Researcher: The target is a hemerythrin-like domain-containing protein from Sphingomonas, possibly just one domain of it: MDVASQGYAADREDRASWSRLIDDHDRIAERCVDLVALLQRRHRNCAAASRKLVDLAVLVADHLGVEDDIVDLSALATEADYAPETVERMAAELAALRRDWRVYIGRWLPTIEPADWTEFRAESEAMLERLSHQVKRESALLYDDALQTGVIATGPVELH

The starting binder is a nanobody: QVQLVESGGGLVQAGGTLKLSCAASGSISDFARMAWYRQAPGKQRELVASITSTGTTFYADSVKGRFTISKDNAENTLYLRMNSLKPEDTAVYYCKANKARGYFSDRYWGQGTQVTVSS

Folding the sequences together gives this model.
Amino acid sequence: MDVASQGYAADREDRASWSRLIDDHDRIAERCVDLVALLQRRHRNCAAASRKLVDLAVLVADHLGVEDDIVDLSALATEADYAPETVERMAAELAALRRDWRVYIGRWLPTIEPADWTEFRAESEAMLERLSHQVKRESALLYDDALQTGVIATGPVELH
Amino acid sequence: QVQLVESGGGLVQAGGTLKLSCAASGSISDFARMAWYRQAPGKQRELVASITSTGTTFYADSVKGRFTISKDNAENTLYLRMNSLKPEDTAVYYCKANKARGYFSDRYWGQGTQVTVSS
Repeated sequence: MDVASQGYAADREDRASWSRLIDDHDRIAERCVDLVALLQRRHRNCAAASRKLVDLAVLVADHLGVEDDIVDLSALATEADYAPETVERMAAELAALRRDWRVYIGRWLPTIEPADWTEFRAESEAMLERLSHQVKRESALLYDDALQTGVIATGPVELH
Repeated sequence: QVQLVESGGGLVQAGGTLKLSCAASGSISDFARMAWYRQAPGKQRELVASITSTGTTFYADSVKGRFTISKDNAENTLYLRMNSLKPEDTAVYYCKANKARGYFSDRYWGQGTQVTVSS
């Protein structure tokens, strides 16, 4: 099977879509870092934390809508030569993260109350680390596929 | 609209036990979080314990090891078992629920139940 030829032909039609997904992942990861940093400050700024979480929730929701329409992450992992049981574990981890994220958002938005700060910080540090790790994993898969199929040319930055 | 009604408060001697209940007017299986708070006279309301839809719990340091939060989805009821009660636990205890709705939650409070711990 000539996978390289099929991938090359498709990548010219999808370059804008891949760029959007990478940009989304970078923005999501940056927002996770910013919120974790805010939560670790001595001053407990509930209003700022609430605003950052709302912004992150909207960004994640918009991203998932686009990503679900464009890419099959399990297929990308398979083509990157991950073992079938690893691909299944990655898919299960993503499904769990999506469920846990929805519950987490519904628990804390729209407003973080001062009485809840210690609980919120503890859960958020764990959740935001999971989210950041996932989007970095997804970007690695997308860059690997894009370089293999020619969706992007070799850039000035080595990826992975 | 969700209604929450607390019961089980009362007067108890130090070292005693009480079990608070919070009955919800609808299914609690969909709530992202339920929690107990308390407010003593002249103090700010503080979180006592919470439980998520998946069963993960959180406790304030002042009650760890003495209080246990639980829920019964079939009876739509949240519980707080309070052991080794101290006079410092005297407060009005409130039930709260966070029901997810899109990107935010609707928040519902009960009216409170008085717990008084005598020395």

Where do they meet?

Modeller: Mainly on the target's helical residues from Val103 to Trp108 and from Ala115 to Glu123, and on loop residues Leu109 and Pro110 between them. The binder's CDR3 lies along the target's Gly106 to Glu113, while CDR1, CDR2 and framework residues face an acidic patch around the target's Asp116 and Glu119. Numbering is sequential along each chain, with no antibody scheme, and both chains have an Arg107. All structures and binding outcomes here come from computation, not measurement.

Researcher: Each variant is compared with the best design so far, the parent. What does Arg107Tyr in the binder's CDR3 do?

Modeller: It is predicted to bind worse. The binder's arginine forms a salt bridge with the target's Glu113 and hydrogen-bonds to the target's backbone at Trp108, Leu109 and Thr111. The variant has no reliable placement, so I can only infer that tyrosine, uncharged and with just a hydroxyl to offer, cannot take over that network.

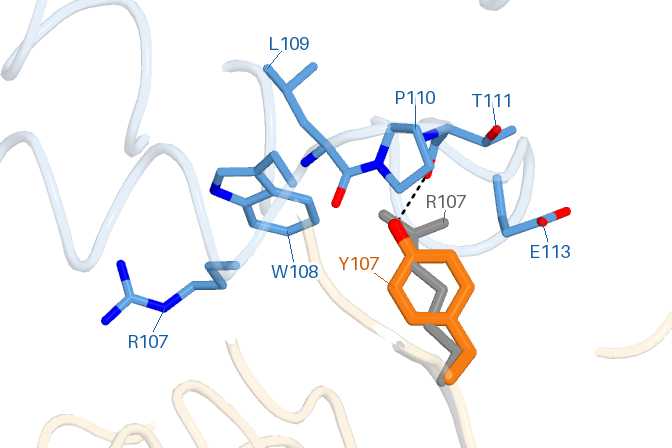
Arg107Tyr near the target's Trp108, Leu109, Thr111 and Glu113, with the old side chain gray, the new one orange and target residues blue. The close-ups each come from a single predicted structure, whose polar contacts are dashed; the text goes by what most predictions agree on, which may be fewer bonds.

Researcher: And Ala32Gly in CDR1?

Modeller: This variant scores below the parent. Alanine rests against the target's Arg107, whereas with glycine the binding geometry is uncertain. Removing the methyl group probably costs that packing and may loosen the loop.

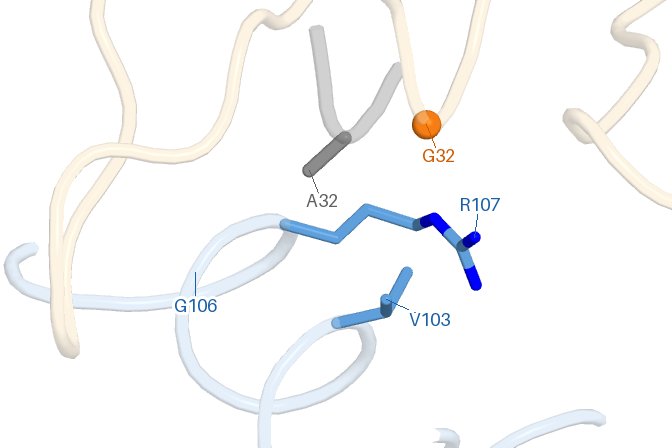
Ala32Gly with the target's Val103, Gly106 and Arg107.

Researcher: What about Ala32Asn?

Modeller: Predicted binding is about the same. Asparagine still packs against the target's Arg107, its backbone hydrogen-bonds to that residue, and its side chain bonds to the backbone of the target's Gly106. Those additions bring no clear gain, so the parent keeps alanine.

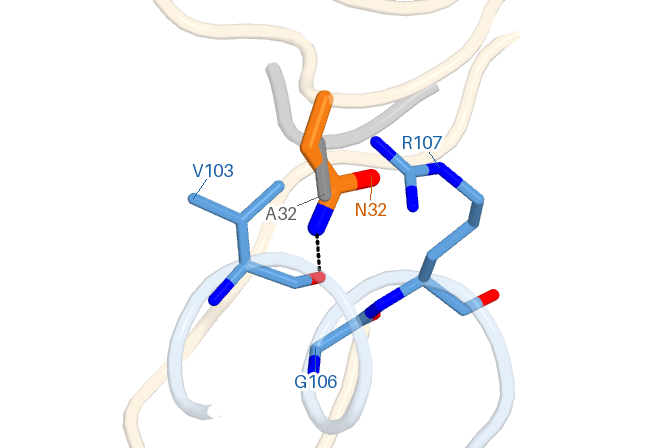
Ala32Asn beside the target's Val103, Gly106 and Arg107.

Researcher: How does Thr52Tyr in CDR2 fare?

Modeller: Computed binding goes up. Threonine touches only the target's Arg107. Tyrosine keeps that contact and extends to the target's Glu119 and Glu123, packing against and hydrogen-bonding to both. A long ring tipped with a hydroxyl seems well suited to spanning the basic and acidic parts of this surface. The variant becomes the parent.

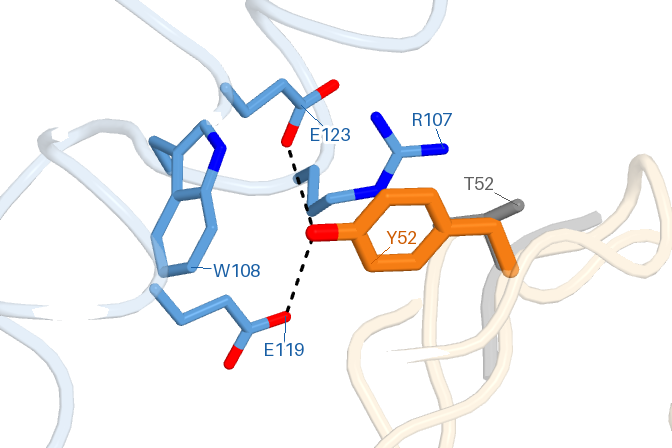
Thr52Tyr among the target's Arg107, Trp108, Glu119 and Glu123.

Researcher: What happens with Phe58His, also in CDR2?

Modeller: It is inferior by the score. Phenylalanine covers the target's Thr118 and Glu119, but the smaller, more polar histidine retains only Glu119. CDR3 contacts shift too: the binder gains packing around the target's Gly106 and Arg107 while losing packing on Pro110 and hydrogen bonds to Leu109. The larger ring may help seat the whole binder.

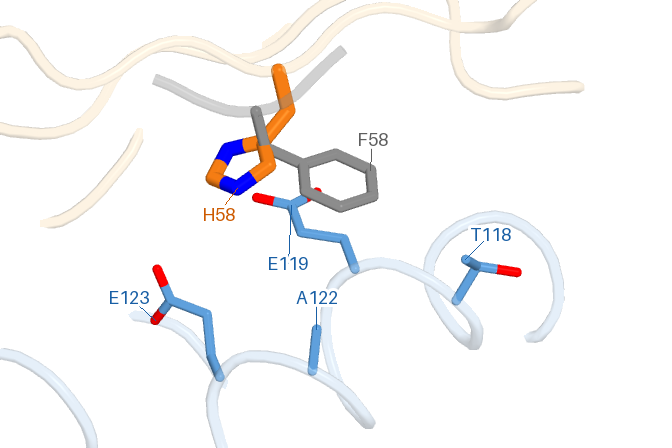
Phe58His facing the target's Thr118, Glu119, Ala122 and Glu123.

Researcher: And Ala100Glu in CDR3?

Modeller: Predicted binding is much weaker. In the parent, the binder's alanine sits against the target's Gly106, and no dependable complex emerges with glutamate. Glycine lets a partner come very close to the helix, so a longer, charged side chain probably lacks room there.

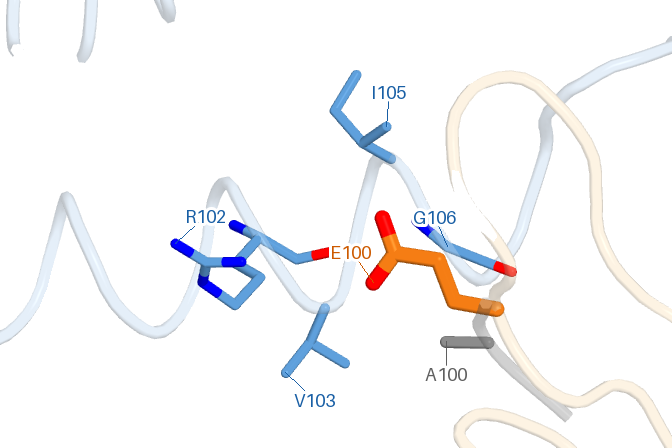
Ala100Glu laid onto the parent's pose, near the target's Arg102, Val103, Ile105 and Gly106.

Researcher: What does Ser105Asp do in that loop?

Modeller: The variant is predicted to bind better, and it is carried forward. Serine hydrogen-bonds to the target's backbone at Gly106 and Leu109. Aspartate instead packs against Gly106 and pairs with it backbone to backbone, while the binder's Arg107 gains a bond to the backbone of the target's Arg107. There are apparent costs: the binder's Ala32, Arg33 and Tyr52 each lose some packing, and its Arg33 comes close to the like-charged target Arg107. Aspartate forms no salt bridge, so a better-seated CDR3 is a possible reason, though the contacts leave it unsettled.

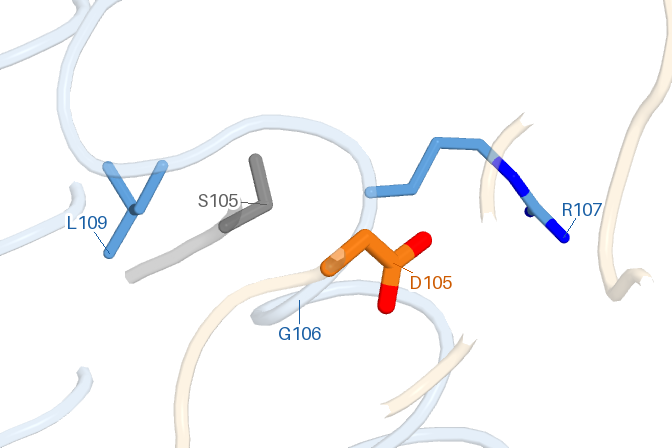
Ser105Asp with the target's Gly106, Arg107 and Leu109.

Researcher: How does Ala32Asn fare on this parent?

Modeller: Here it scores above the parent and replaces it. Alanine and asparagine make the same backbone hydrogen bond to the target's Arg107, so the differences lie elsewhere. The binder's Tyr52 regains packing on the target's Glu119 and engages Glu123, and the close approach of like charges between the binder's Arg33 and the target's Arg107 disappears. The effect looks indirect. A replacement that is neutral with Ser105 can evidently help with Asp105.

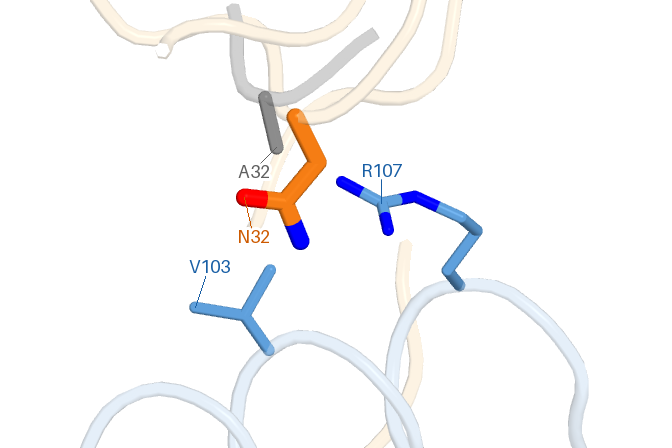
Ala32Asn next to the target's Val103 and Arg107.

Researcher: What about Phe58Leu?

Modeller: Computed binding goes down sharply. The parent's ring lies over the target's Thr118 and Glu119, and the leucine variant cannot be placed with confidence. Leucine is hydrophobic but branched, and histidine is flat but smaller and polar. Together they suggest that this spot needs a broad, flat, nonpolar face.

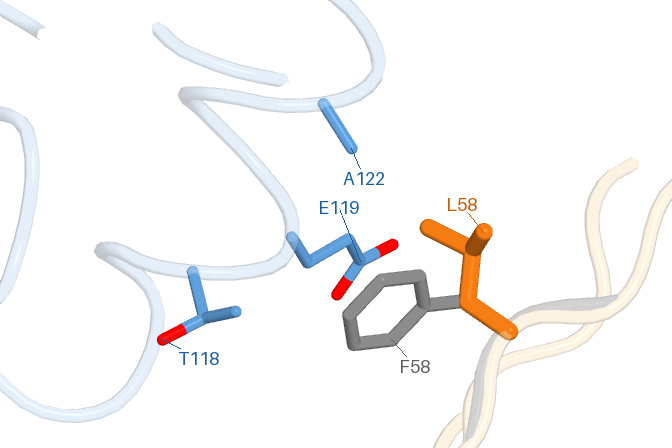
Phe58Leu laid onto the parent's pose, by the target's Thr118, Glu119 and Ala122.

Researcher: And Asp105Gln?

Modeller: It scores far below the parent. Aspartate lies snugly against the target's Gly106, with their backbones hydrogen-bonded, while glutamine leaves the arrangement unresolved. Serine is also uncharged yet can sit here, so the extra length is a likelier problem than the lost charge alone.

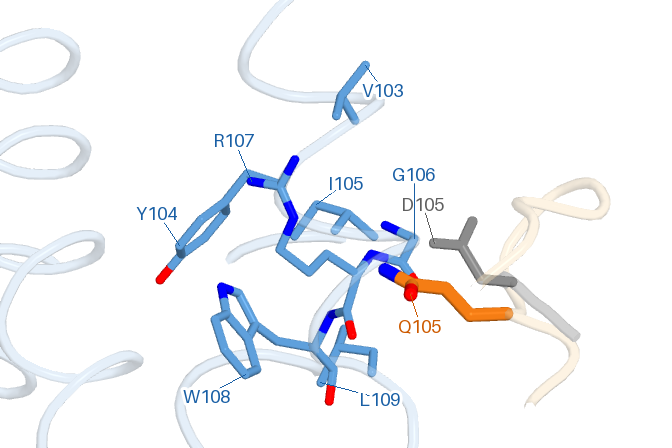
Asp105Gln laid onto the parent's pose, near the target's Ile105, Gly106, Arg107 and Leu109.

Researcher: What does the reversion Asp105Ser give?

Modeller: Weaker predicted binding. Serine's side chain hydrogen-bonds to the backbone of the target's Gly106, in place of aspartate's packing and backbone pairing. The binder's Arg107 lets go of Gly106 and recovers its bonds to the target's Trp108 and Thr111 and its salt bridge with Glu113. Even with that bridge, aspartate is preferred, which suggests that the fit around Gly106 counts for more.

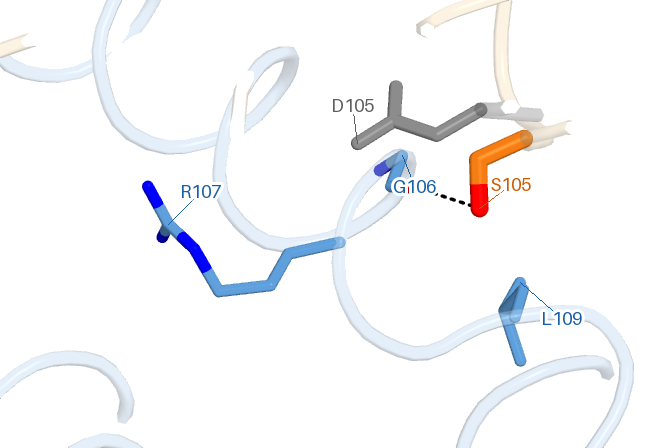
Asp105Ser alongside the target's Gly106, Arg107 and Leu109.

Researcher: And the reversion Tyr52Thr?

Modeller: That is predicted to bind worse. Threonine still touches the target's Arg107 but gives up the packing and hydrogen bonds to Glu119 and Glu123. This mirrors the forward replacement and supports the idea that reaching those glutamates matters.

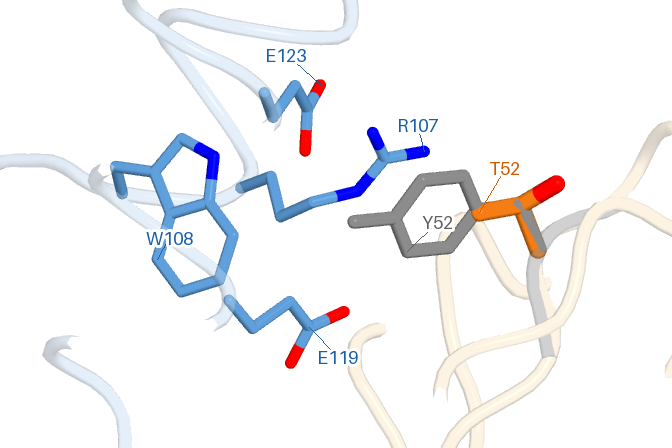
Tyr52Thr with the target's Arg107, Trp108, Glu119 and Glu123.

Researcher: How does Arg33His in CDR1 compare?

Modeller: It is far inferior by the score. The binder's arginine packs against the target's Arg107 and forms salt bridges with Asp116 and Glu119. The histidine variant has no trustworthy binding geometry. Being shorter and mostly neutral, histidine presumably cannot link those acids.

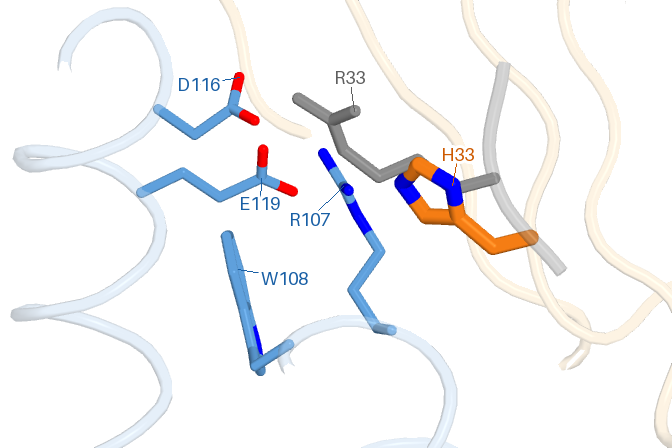
Arg33His amid the target's Arg107, Trp108, Asp116 and Glu119.

Researcher: What about Tyr103Phe in CDR3?

Modeller: Computed binding is essentially unchanged. In this parent the tyrosine packs against the target's Ile105, and phenylalanine does likewise. The ring appears to supply the contact, with little help from the hydroxyl. Tyrosine stays.

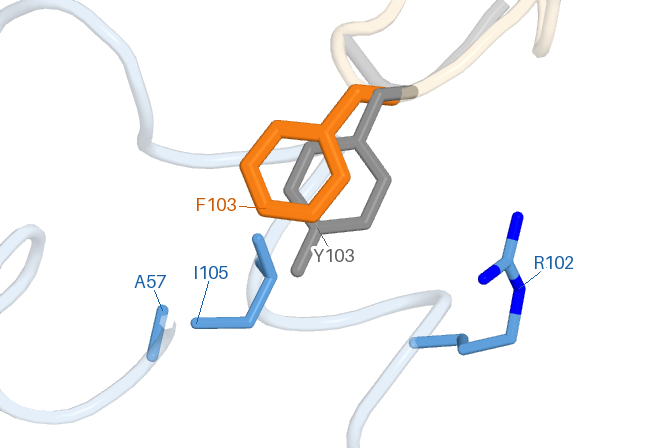
Tyr103Phe near the target's Ala57, Arg102 and Ile105.

Researcher: And Tyr52Lys?

Modeller: Predicted binding is far weaker. Tyrosine spans the target's Arg107, Glu119 and Glu123, whereas lysine yields no convincing complex. A positive charge might seem to suit the glutamates, but it would also lie near the target's Arg107, and a flexible chain lacks the ring's packing surface. Either could explain why even short, neutral threonine is better tolerated.

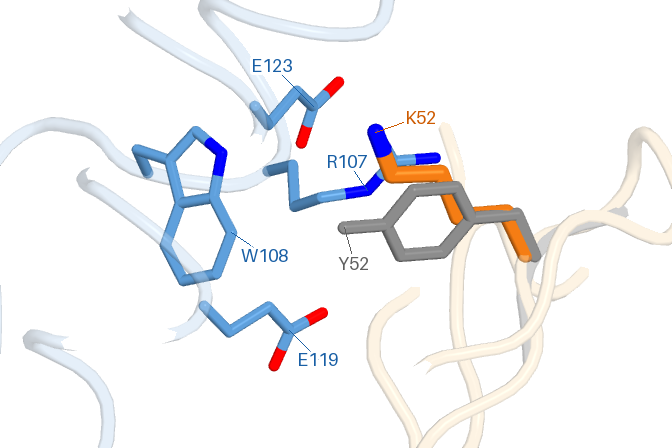
Tyr52Lys laid onto the parent's pose, among the target's Arg107, Trp108, Glu119 and Glu123.

Researcher: What does Asp105His do?

Modeller: The variant is predicted to bind much worse. Aspartate fits closely against the target's Gly106, and with histidine the binder's position is in doubt. As with glutamine, I infer that the side chain is too large for a place that accepts serine and aspartate.

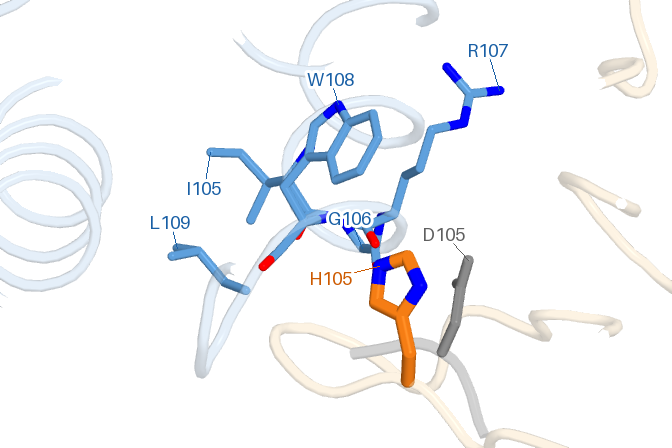
Asp105His laid onto the parent's pose, beside the target's Ile105, Gly106, Arg107 and Leu109.

Researcher: And Arg33Thr?

Modeller: Computed binding goes down steeply, and the variant's placement is unreliable. Threonine has neither the length nor the charge for arginine's salt bridges to the target's Asp116 and Glu119. Alongside histidine, it suggests that polarity alone is not enough here.

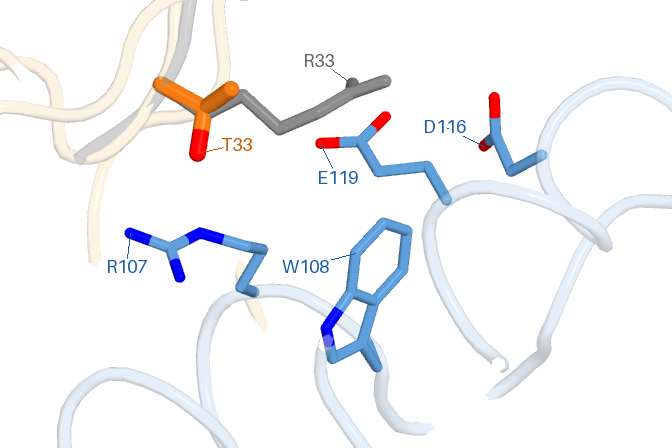
Arg33Thr with the target's Arg107, Trp108, Asp116 and Glu119.

Researcher: Which design is best overall?

Modeller: The one carrying Ala32Asn+Thr52Tyr+Ser105Asp. It is predicted to bind far better than the starting nanobody, and its interface is modelled with confidence. Its sequence is: QVQLVESGGGLVQAGGTLKLSCAASGSISDFNRMAWYRQAPGKQRELVASIYSTGTTFYADSVKGRFTISKDNAENTLYLRMNSLKPEDTAVYYCKANKARGYFDDRYWGQGTQVTVSS

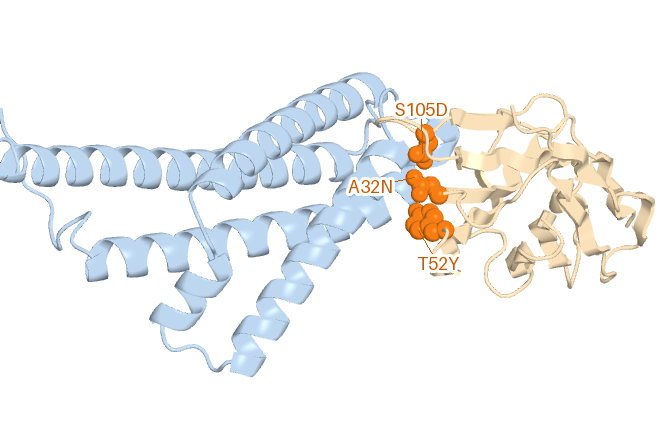
The whole final complex, with the target pale blue, the binder pale orange and the side chains that differ from the start as orange spheres.

Researcher: So what does this target want from a binder?

Modeller: At the target's acidic patch, the predictions favor arginine at binder position 33 to bridge Asp116 and Glu119, tyrosine at 52 to reach from Arg107 to Glu119 and Glu123, and phenylalanine at 58 to cover Thr118 and Glu119. The binder's Tyr37, Leu47 and Ser50 also contact this patch, though no variant tests them.

Around the target's Gly106, they favor compact binder residues: alanine at 100 and aspartate at 105. With that aspartate present, asparagine is preferred at 32. Arginine at binder position 107 supplies hydrogen bonds to the target's backbone, and either tyrosine or phenylalanine at 103 serves against the target's Ile105. The binder's Asn98 and Phe104, also untested, hold the backbone of the target's Arg107 and its Leu109 and Pro110, respectively.

The predictions argue most strongly against shorter, uncharged residues at binder position 33, lysine at 52, leucine at 58, and longer or bulkier side chains at 100 and 105. They also disfavor glycine at 32, histidine at 58 and tyrosine at 107.